The starting design was an antibody Fv set against a Cro/CI family transcriptional regulator.

Target sequence: MDLRTYLDAERGRLVKLAAAIGAHASDLSAWANKKRPVPIPFGWPIERETDGQVRRVDLFSADVIPDIWPELAQRKETA

Starting design: VH: EVQLVESGGGLVQPGGSLRLSCAASGFTFSNYRIHWVRQAPGKGLEWVASINPRFGYTSYADSVKGRFTISADTSKNTAYLQMNSLRAEDTAVYYCARLEYVYESQTLILAYWGQGTLVTVSS VL: DIQMTQSPSSLSASVGDRVTITCRASQSITSYLAWYQQKPGKAPKLLIYSASTLQSGVPSRFSGSRSGTDFTLTISSLQPEDFATYYCQQTYIILFTFGQGTKVEIK

Modelled complex:
């Protein structure tokens, strides 16, 4: 699921997840609202601390995934 | 021994077209995103476009969208930049560069660059 | 887009001087900033990535630091080969953007 959906599903998730991954709650909120992209180092921690509910493929655009995690990549659909 | 060699630059009239090549050697070409970065005479660096050859993802700067097309031929270890509808402001040295992921720092860098090829757009 | 603003645009310095160049990001990029050196007629050379990590083969007189969205490249004792133009680049998003450059000239 996307990060905003995860955070909105239960009260207090923002503060708890931010603490668990070592991020400021304001940064995590900005990532969830797509005001700023998620930094690469937070990709796996978010996936881990959400028990896989928010995956790295939900956090990063499909075009950048192959540069970092080629095992998660899908080939771009051609026209 | 990683090498990138640009070619295909030259003089062209406004509205014309050129195709640049970035020939790669010394590494597995399909594993690395290739970037084009340009530099107008006496000016700074401007990112232009990128391609991931294995997965087919491309991206473009707003200044070139709809006019430039990046492509790759993995059998020739070469990336291409097709430049159409050229304008005077496209005059620059065009570099290709290889994107790398540094695991220990979890960051993306451009450590390997070609020598550049000059494109001059003039009437 | 993330804009990178460098200062100064140019500076004059003597061999042995301490040189400081700054770069400001228009939004938080955490530590995802690189510094490049470019000499006339040559491609840029990566000096520093992740704000403060030296690229292999780069002399230790080069250092980088971060304070919020402000980034600094320091050359502790300028050498003759250090007269060049220096660029910062955000590496936070794949849509890379560069600072406008800082030319370091002989005084």
């Amino acid at each position: 699921m996307d990060l905003r959906t995860y955070l909105d599903a239960e009260r207090g998730r923002l503060v708890k997840l931010a603490a668990a991954i070592g991020a400021h709650a304001s940064d995590l909120s900005a990532w969830a609202n797509k005001k700023r992209p998620v930094p690469i180092p937070f990709g796996w921690p978010i996936e881990r601390e959400t028990d896989g509910q928010v995956r790295r493929v939900d956090l990063f655009s499909a075009d950048v995934i192959p540069d970092i995690w080629p095992e998660l990549a899908q080939r771009k659909e051609t026209a | 021994e990683v090498q990138l060699v640009e070619s295909g630059g030259g003089l062209v009239q406004p509205g014309g077209s050129l195709r640049l090549s970035c020939a790669a050697s010394g590494f597995t070409f399909s594993n690395y995103r290739i970037h084009w970065v340009r530099q107008a005479p006496g000016k700074g660096l401007e990112w232009v476009a990128s391609i991931n050859p294995r997965f087919g993802y491309t991206s473009y700067a707003d200044s070139v969208k709809g006019r430039f097309t990046i492509s790759a031929d993995t059998s020739k270890n070469t990336a291409y930049l097709q430049m159409n509808s050229l304008r005077a402001e496209d005059t620059a040295v065009y570099y290709c560069a290889r994107l790398e992921y540094v695991y220990e720092s979890q960051t993306l860098i451009l450590a390997y660059w070609g020598q550049g090829t000059l494109v001059t757009v003039s009437s | 887009d993330i804009q990178m603003t460098q200062s100064p645009s140019s500076l004059s310095a003597s061999v042995g001087d301490r040189v400081t160049i700054t770069c400001r990001a228009s939004q938080s990029i955490t530590s995802y900033l690189a510094w490049y050196q470019q000499k006339p007629g040559k491609a840029p050379k990566l000096l520093i990535y992740s704000a403060s990590t030296l690229q292999s083969g780069v002399p230790s007189r080069f250092s980088g630091s971060r304070s919020g969205t402000d980034f600094t490249l320091t050359i502790s004792s300028l050498q003759p080969e250090d007269f060049a133009t220096y660029y910062c680049q955000q590496t936070y998003i794949i849509l890379f953007t560069f600072g406008q450059g800082t030319k370091v000239e002989i005084k």

All structures and outcomes here were computed predictions, with nothing measured at the bench. Residues are numbered sequentially along each chain, not by an antibody convention.

The heavy-chain CDR-H1 and CDR-H2 loops lay along the target from Ala62 to Lys76, a stretch that includes the acidic Asp63 and Asp67. CDR-H3 reached target Ile40, Pro41, Asp67 and Ile68, while the light-chain loops rested on the proline-rich segment from Arg36 to Pro41. Each variant was made from the best design so far, called the template.

## Variant 1: light-chain Thr30→Tyr

On this prediction, light-chain Thr30→Tyr made binding much stronger. Threonine, in CDR-L1, had only grazed target Pro39. Tyrosine packed against target Asp27, Trp31 and Pro39 and hydrogen-bonded to Trp31 and Arg36, suggesting that its long ring and polar tip bridged a gap threonine could not. Heavy-chain Arg33 also gained a salt bridge to target Asp63. This variant became the template.

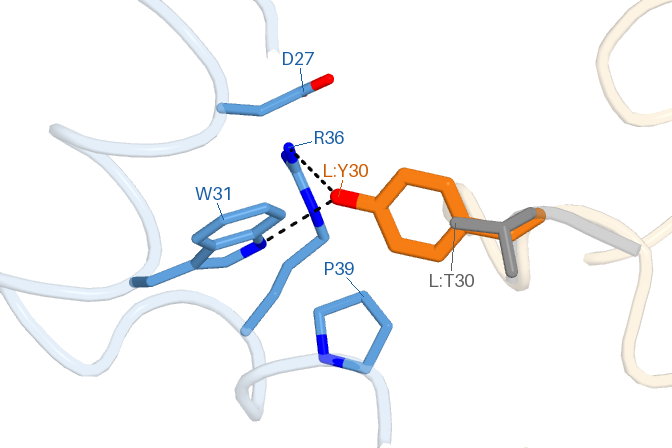
Light-chain Thr30→Tyr, with the old side chain in gray, the new one in orange, and target Asp27, Trp31, Arg36 and Pro39 in blue. In every panel, a dashed line is a polar contact in that particular model; the discussion ignores those that don't recur across predictions.

## Variant 2: heavy-chain Tyr101→Asn

With heavy-chain Tyr101→Asn in place, the binder was predicted to fall far short of the template. This CDR-H3 tyrosine had lain against target Ile40 and Ile68. Asparagine kept Ile68 and hydrogen-bonded to its backbone but lost Ile40, and light-chain Tyr30 lost its bond to target Arg36. A small amide was probably a poor substitute for a ring covering hydrophobic side chains.

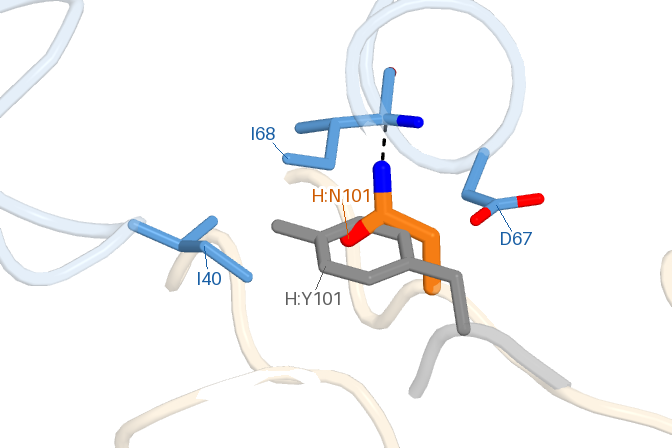
Heavy-chain Tyr101→Asn, shown with target Ile40, Asp67 and Ile68.

## Variant 3: heavy-chain Gln106→Asn

Next came heavy-chain Gln106→Asn, which greatly diminished predicted binding. Both amides at this CDR-H3 position touched target Pro41, though asparagine is shorter by a methylene group. Elsewhere, the salt bridge from heavy-chain Arg33 to target Asp63 disappeared, but the contacts did not readily explain so large a drop.

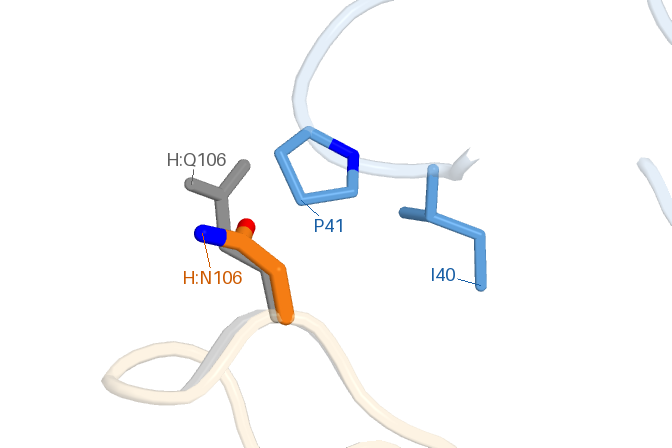
Heavy-chain Gln106→Asn beside target Ile40 and Pro41.

## Variant 4: heavy-chain Gln106→Trp

Following heavy-chain Gln106→Trp, the target was expected to be bound far less well than by the template. Tryptophan retained target Pro41 and added Ile40, yet light-chain Tyr32 came off target Pro39 and light-chain Ile93 off Pro37. The bulky indole may have made room for itself at the expense of light-chain packing.

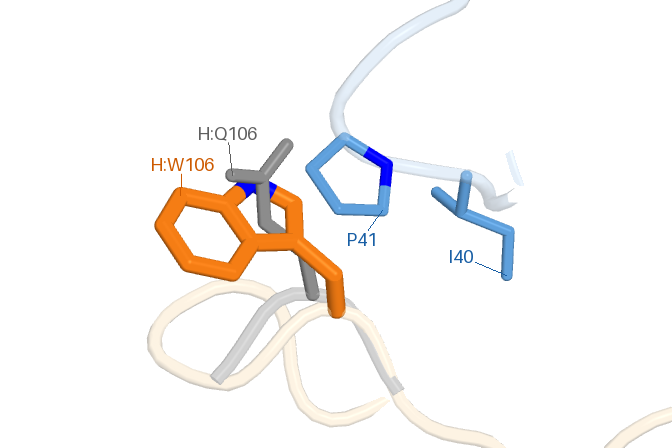
Heavy-chain Gln106→Trp beside target Ile40 and Pro41.

## Variant 5: light-chain Tyr30→Arg

As modelled, light-chain Tyr30→Arg made binding much weaker. Tyrosine had engaged target Asp27, Trp31, Arg36 and Pro39, whereas the arginine variant could not be placed reliably. Losing the ring and bringing a positive charge near target Arg36 were plausible causes, though there were no trustworthy new contacts to check.

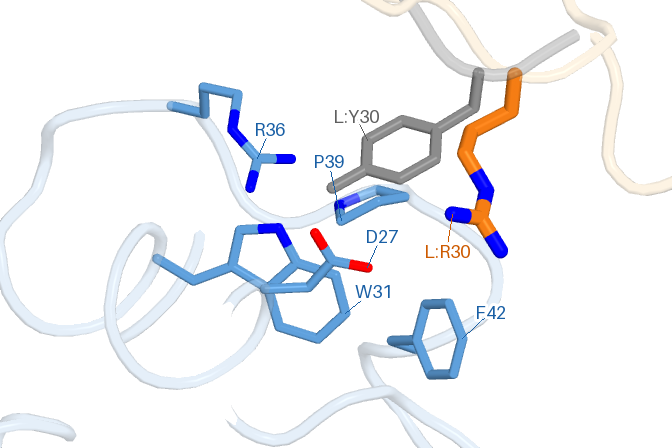
Light-chain Tyr30→Arg, shown with target Asp27, Trp31, Arg36, Pro39 and Phe42.

## Variant 6: heavy-chain Ser59→Val

Carrying heavy-chain Ser59→Val, the binder substantially underperformed the template in the prediction. Serine, in CDR-H2, had just brushed target Asp63, and valine made no consistent contact. Heavy-chain Arg33 lost its bridge to Asp63, and light-chain Tyr30 traded its hydrogen bond to target Arg36 for one to Asp27. A branched, nonpolar group may suit this acidic edge poorly, but the size of the loss remained unexplained.

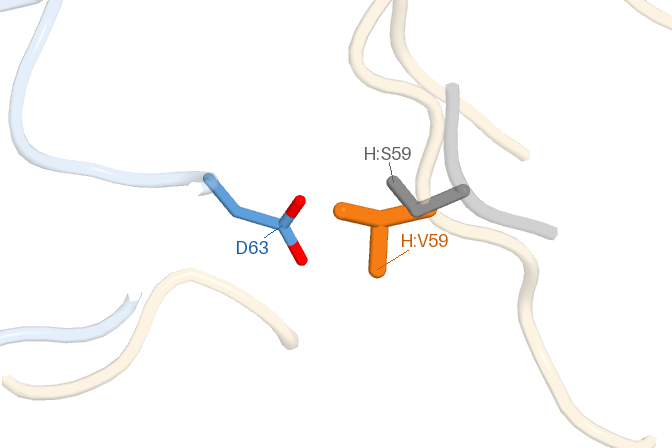
Heavy-chain Ser59→Val, shown with target Asp63.

## Variant 7: heavy-chain Asn31→Gly

Here the replacement was heavy-chain Asn31→Gly. Predicted binding was essentially unaffected, and the template was kept. Neither residue at this CDR-H1 position held a lasting contact with the target. The salt bridge between heavy-chain Arg33 and target Asp63 vanished here too, suggesting that its loss alone did not account for the earlier drops.

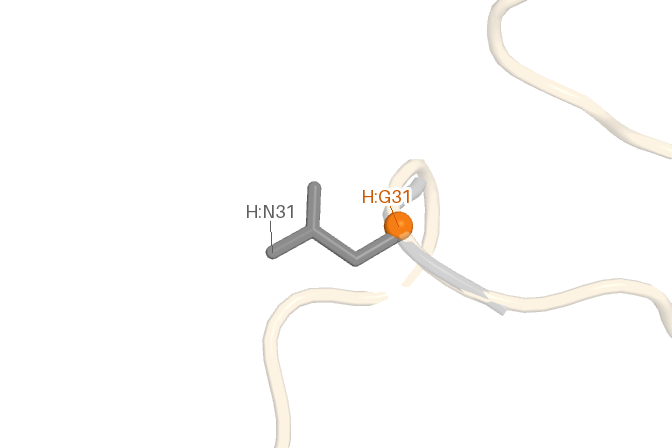
Heavy-chain Asn31→Gly, with no target residue near enough to be drawn.

## Variant 8: heavy-chain Tyr57→Trp

After heavy-chain Tyr57→Trp, the target was predicted to be held far more weakly than by the template. This CDR-H2 tyrosine had packed against target Ala62, Asp63, Pro66 and Lys76 and hydrogen-bonded to the Gln74 backbone. Tryptophan lost Gln74 and Lys76, and the binder sat in a different orientation. Aromatic character alone was apparently insufficient without tyrosine's shape and hydroxyl.

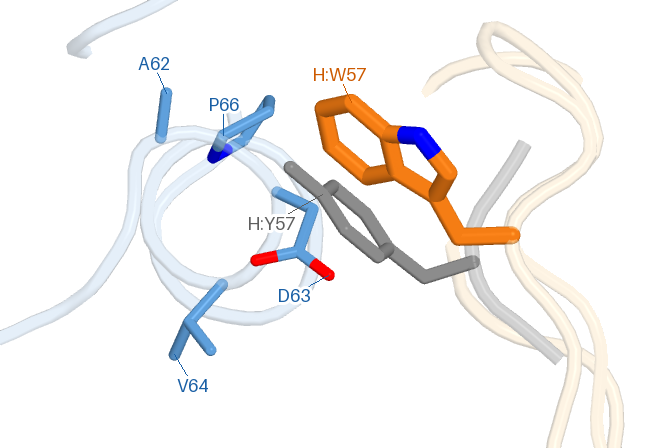
Heavy-chain Tyr57→Trp with target Ala62, Asp63, Val64 and Pro66, the old binder overlaid on the new pose.

## Variant 9: heavy-chain Phe55→Val

On this prediction, heavy-chain Phe55→Val weakened binding sharply. Phenylalanine, also in CDR-H2, had rested on target Pro66, Ala73 and Arg75, with a backbone-to-backbone hydrogen bond to Lys76. Valine maintained none of these, and the binder docked differently. The ring probably helped hold the loop where its backbone could pair with the target's.

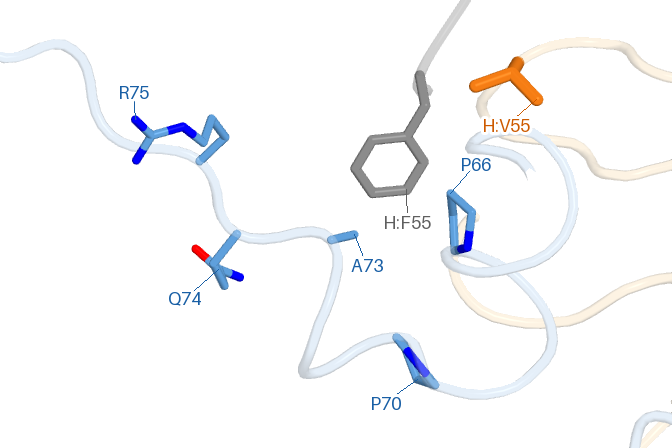
Heavy-chain Phe55→Val, shown with target Pro66, Pro70, Ala73, Gln74 and Arg75.

## Variant 10: heavy-chain Asn52→Glu

With heavy-chain Asn52→Glu in place, the modelled binder fell well below the template. The CDR-H2 asparagine had hydrogen-bonded to target Asp67; glutamate leaned on Pro66 instead. Heavy-chain Leu108 parted from target Ile40, light-chain Ile93 parted from Pro37, and heavy-chain Arg33 lost its Asp63 bridge. A negative charge near the target's aspartates likely unsettled the wider interface.

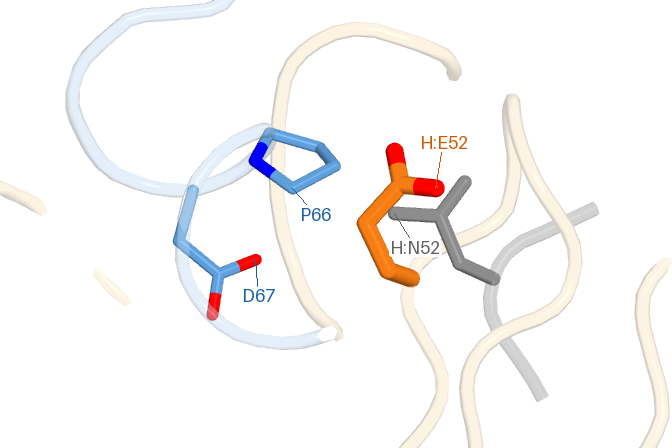
Heavy-chain Asn52→Glu beside target Pro66 and Asp67.

## Variant 11: heavy-chain Tyr57→Val

This variant carried heavy-chain Tyr57→Val, which greatly reduced computed binding. Of tyrosine's target partners, valine kept only Asp63, and the binder shifted. New heavy-chain contacts formed with target Asp67, Trp69 and Pro70, but heavy-chain Arg33 and Arg54 lost hydrogen bonds to target Asp63 and Arg75, respectively, and heavy-chain Phe55 left target Ala73. Valine seemed too short to span the site and keep its neighbours seated.

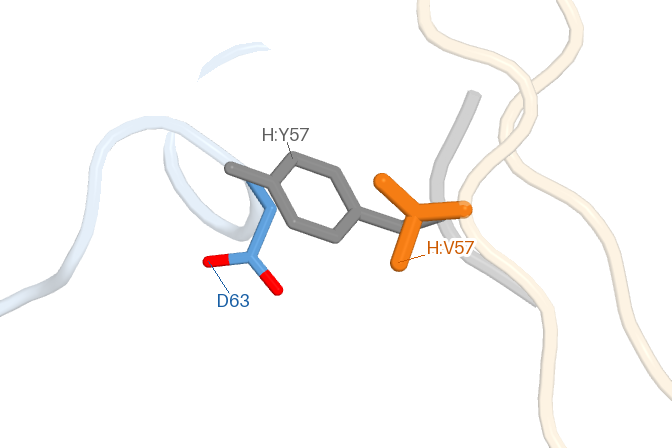
Heavy-chain Tyr57→Val with target Asp63, the old binder overlaid on the new pose.

## Variant 12: light-chain Tyr92→Phe

Following light-chain Tyr92→Phe, the target was expected to be bound less well than by the template. The CDR-L3 ring still lay against target Pro37 and Pro39, but its hydrogen bond to the Pro37 backbone was gone, as was that from light-chain Tyr30 to target Arg36. Since phenylalanine lacks only the hydroxyl, the comparison pointed to a useful role for that group.

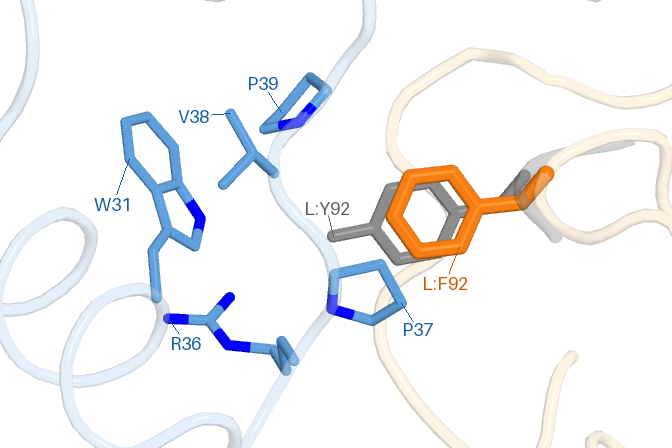
Light-chain Tyr92→Phe, shown with target Trp31, Arg36, Pro37, Val38 and Pro39.

## Variant 13: heavy-chain Asn52→Asp

As computed, heavy-chain Asn52→Asp made binding far weaker. Aspartate resembles asparagine in shape, but it put a negative charge beside target Asp67 where a hydrogen bond had been. Repulsion probably drove the accompanying shift, in which heavy-chain Phe55 lost its backbone bond to target Lys76 and heavy-chain Arg33 its Asp63 bridge. Light-chain Tyr30 gave up its bond to target Trp31 and picked up Ala23 and His24.

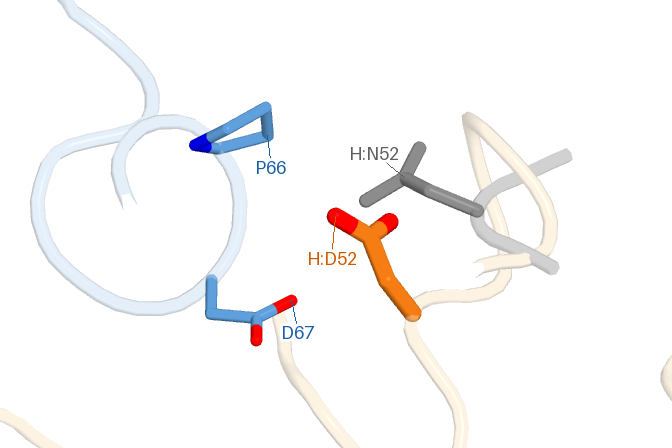
Heavy-chain Asn52→Asp beside target Pro66 and Asp67.

## Variant 14: heavy-chain Tyr101→Arg

With heavy-chain Tyr101→Arg, the binder was predicted to trail the template by a wide margin. No dependable arrangement of the complex emerged, so arginine's contacts could not be read. Tyrosine had covered target Ile40 and Ile68, and a charged side chain, like the amide before it, presumably matched that hydrophobic patch poorly.

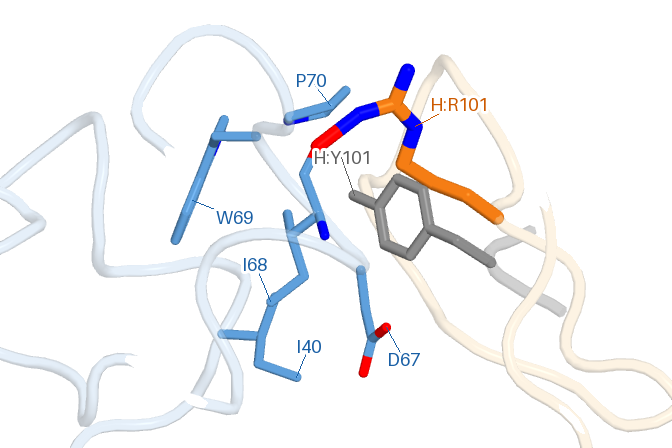
Heavy-chain Tyr101→Arg, shown with target Ile40, Asp67, Ile68, Trp69 and Pro70.

## Variant 15: heavy-chain Arg33→Glu

Here heavy-chain Arg33→Glu was examined, and it severely diminished predicted binding. The CDR-H1 arginine had formed salt bridges with target Asp63 and Asp67 and a hydrogen bond to the Asp63 backbone. The glutamate variant's position on the target was uncertain, but reversing the charge most likely turned attraction into repulsion.

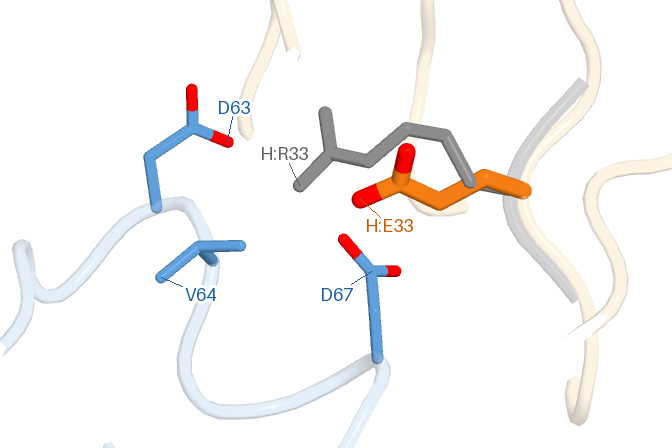
Heavy-chain Arg33→Glu with target Asp63, Val64 and Asp67, the variant overlaid on the earlier design's pose.

## Variant 16: heavy-chain Tyr57→Ile

After heavy-chain Tyr57→Ile, the target was predicted to be held less well than by the template. Isoleucine touched only target Asp63, giving up tyrosine's other packing and its bond to Gln74, and the binder adopted another orientation. This again suggested a need for tyrosine's reach and hydroxyl. The contacts did not show why the penalty was milder than with valine.

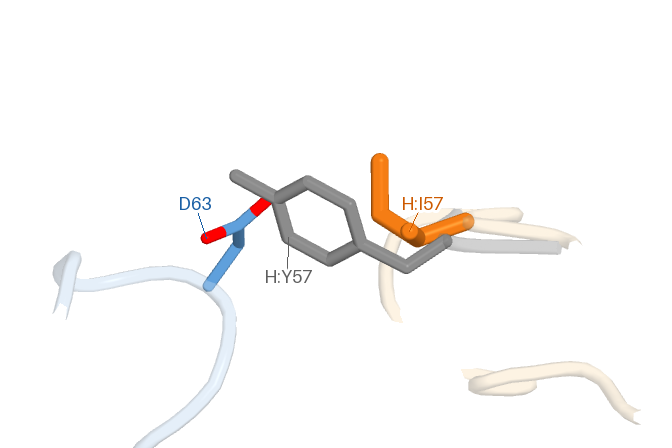
Heavy-chain Tyr57→Ile with target Asp63, the old binder overlaid on the new pose.

## Variant 17: heavy-chain Asn52→Gln

On this prediction, heavy-chain Asn52→Gln made binding stronger. Glutamine exchanged the hydrogen bond to target Asp67 for packing against Pro66. The similarly sized glutamate had also reached Pro66 yet fared much worse, so the extra length apparently helped only when it came without a negative charge. This variant became the template.

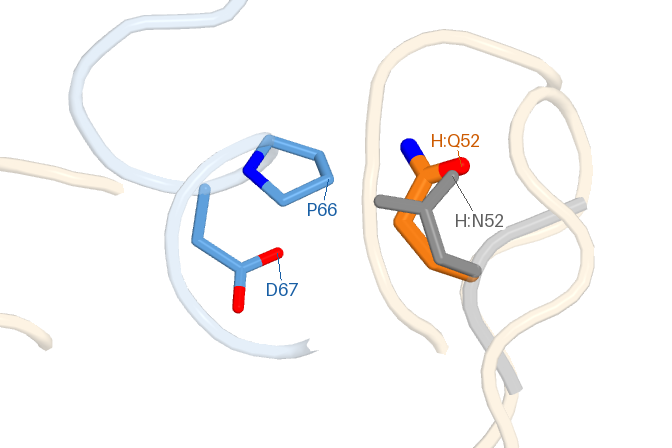
Heavy-chain Asn52→Gln beside target Pro66 and Asp67.

## The resulting design and the target's preferences

The best design overall combined light-chain Thr30→Tyr/heavy-chain Asn52→Gln. It was predicted to bind far better than the starting design, with moderate confidence in the modelled interface.

Final design: VH: EVQLVESGGGLVQPGGSLRLSCAASGFTFSNYRIHWVRQAPGKGLEWVASIQPRFGYTSYADSVKGRFTISADTSKNTAYLQMNSLRAEDTAVYYCARLEYVYESQTLILAYWGQGTLVTVSS VL: DIQMTQSPSSLSASVGDRVTITCRASQSIYSYLAWYQQKPGKAPKLLIYSASTLQSGVPSRFSGSRSGTDFTLTISSLQPEDFATYYCQQTYIILFTFGQGTKVEIK

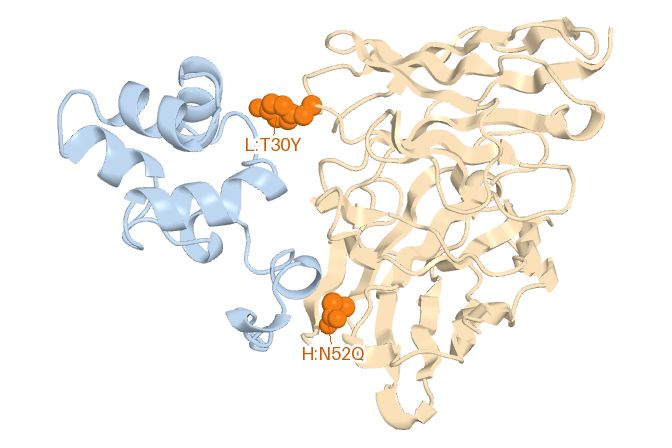
The whole final complex, with the target in pale blue, the binder in pale orange and the side chains that differ from the start as orange spheres.

Facing target Asp63, Pro66 and Asp67, the predictions favored a positive heavy-chain Arg33 and a neutral amide at heavy-chain position 52, preferably glutamine. Around these they favored particular heavy-chain rings: Phe55 and Tyr57 against target Pro66 and the loop from Ala73 to Lys76, and Tyr101 over target Ile40 and Ile68. Along the target's proline-rich segment, they favored tyrosines at light-chain positions 30 and 92, each supplying both packing and hydrogen bonding.

The predictions argued against acidic side chains near the target's aspartates, against exchanging interface rings for smaller or charged groups, and against removing the light-chain Tyr92 hydroxyl. Added bulk was no remedy, as tryptophan fared poorly at heavy-chain positions 57 and 106. Heavy-chain Ser59 and Gln106 were best retained, for less clear reasons, while heavy-chain position 31 tolerated glycine.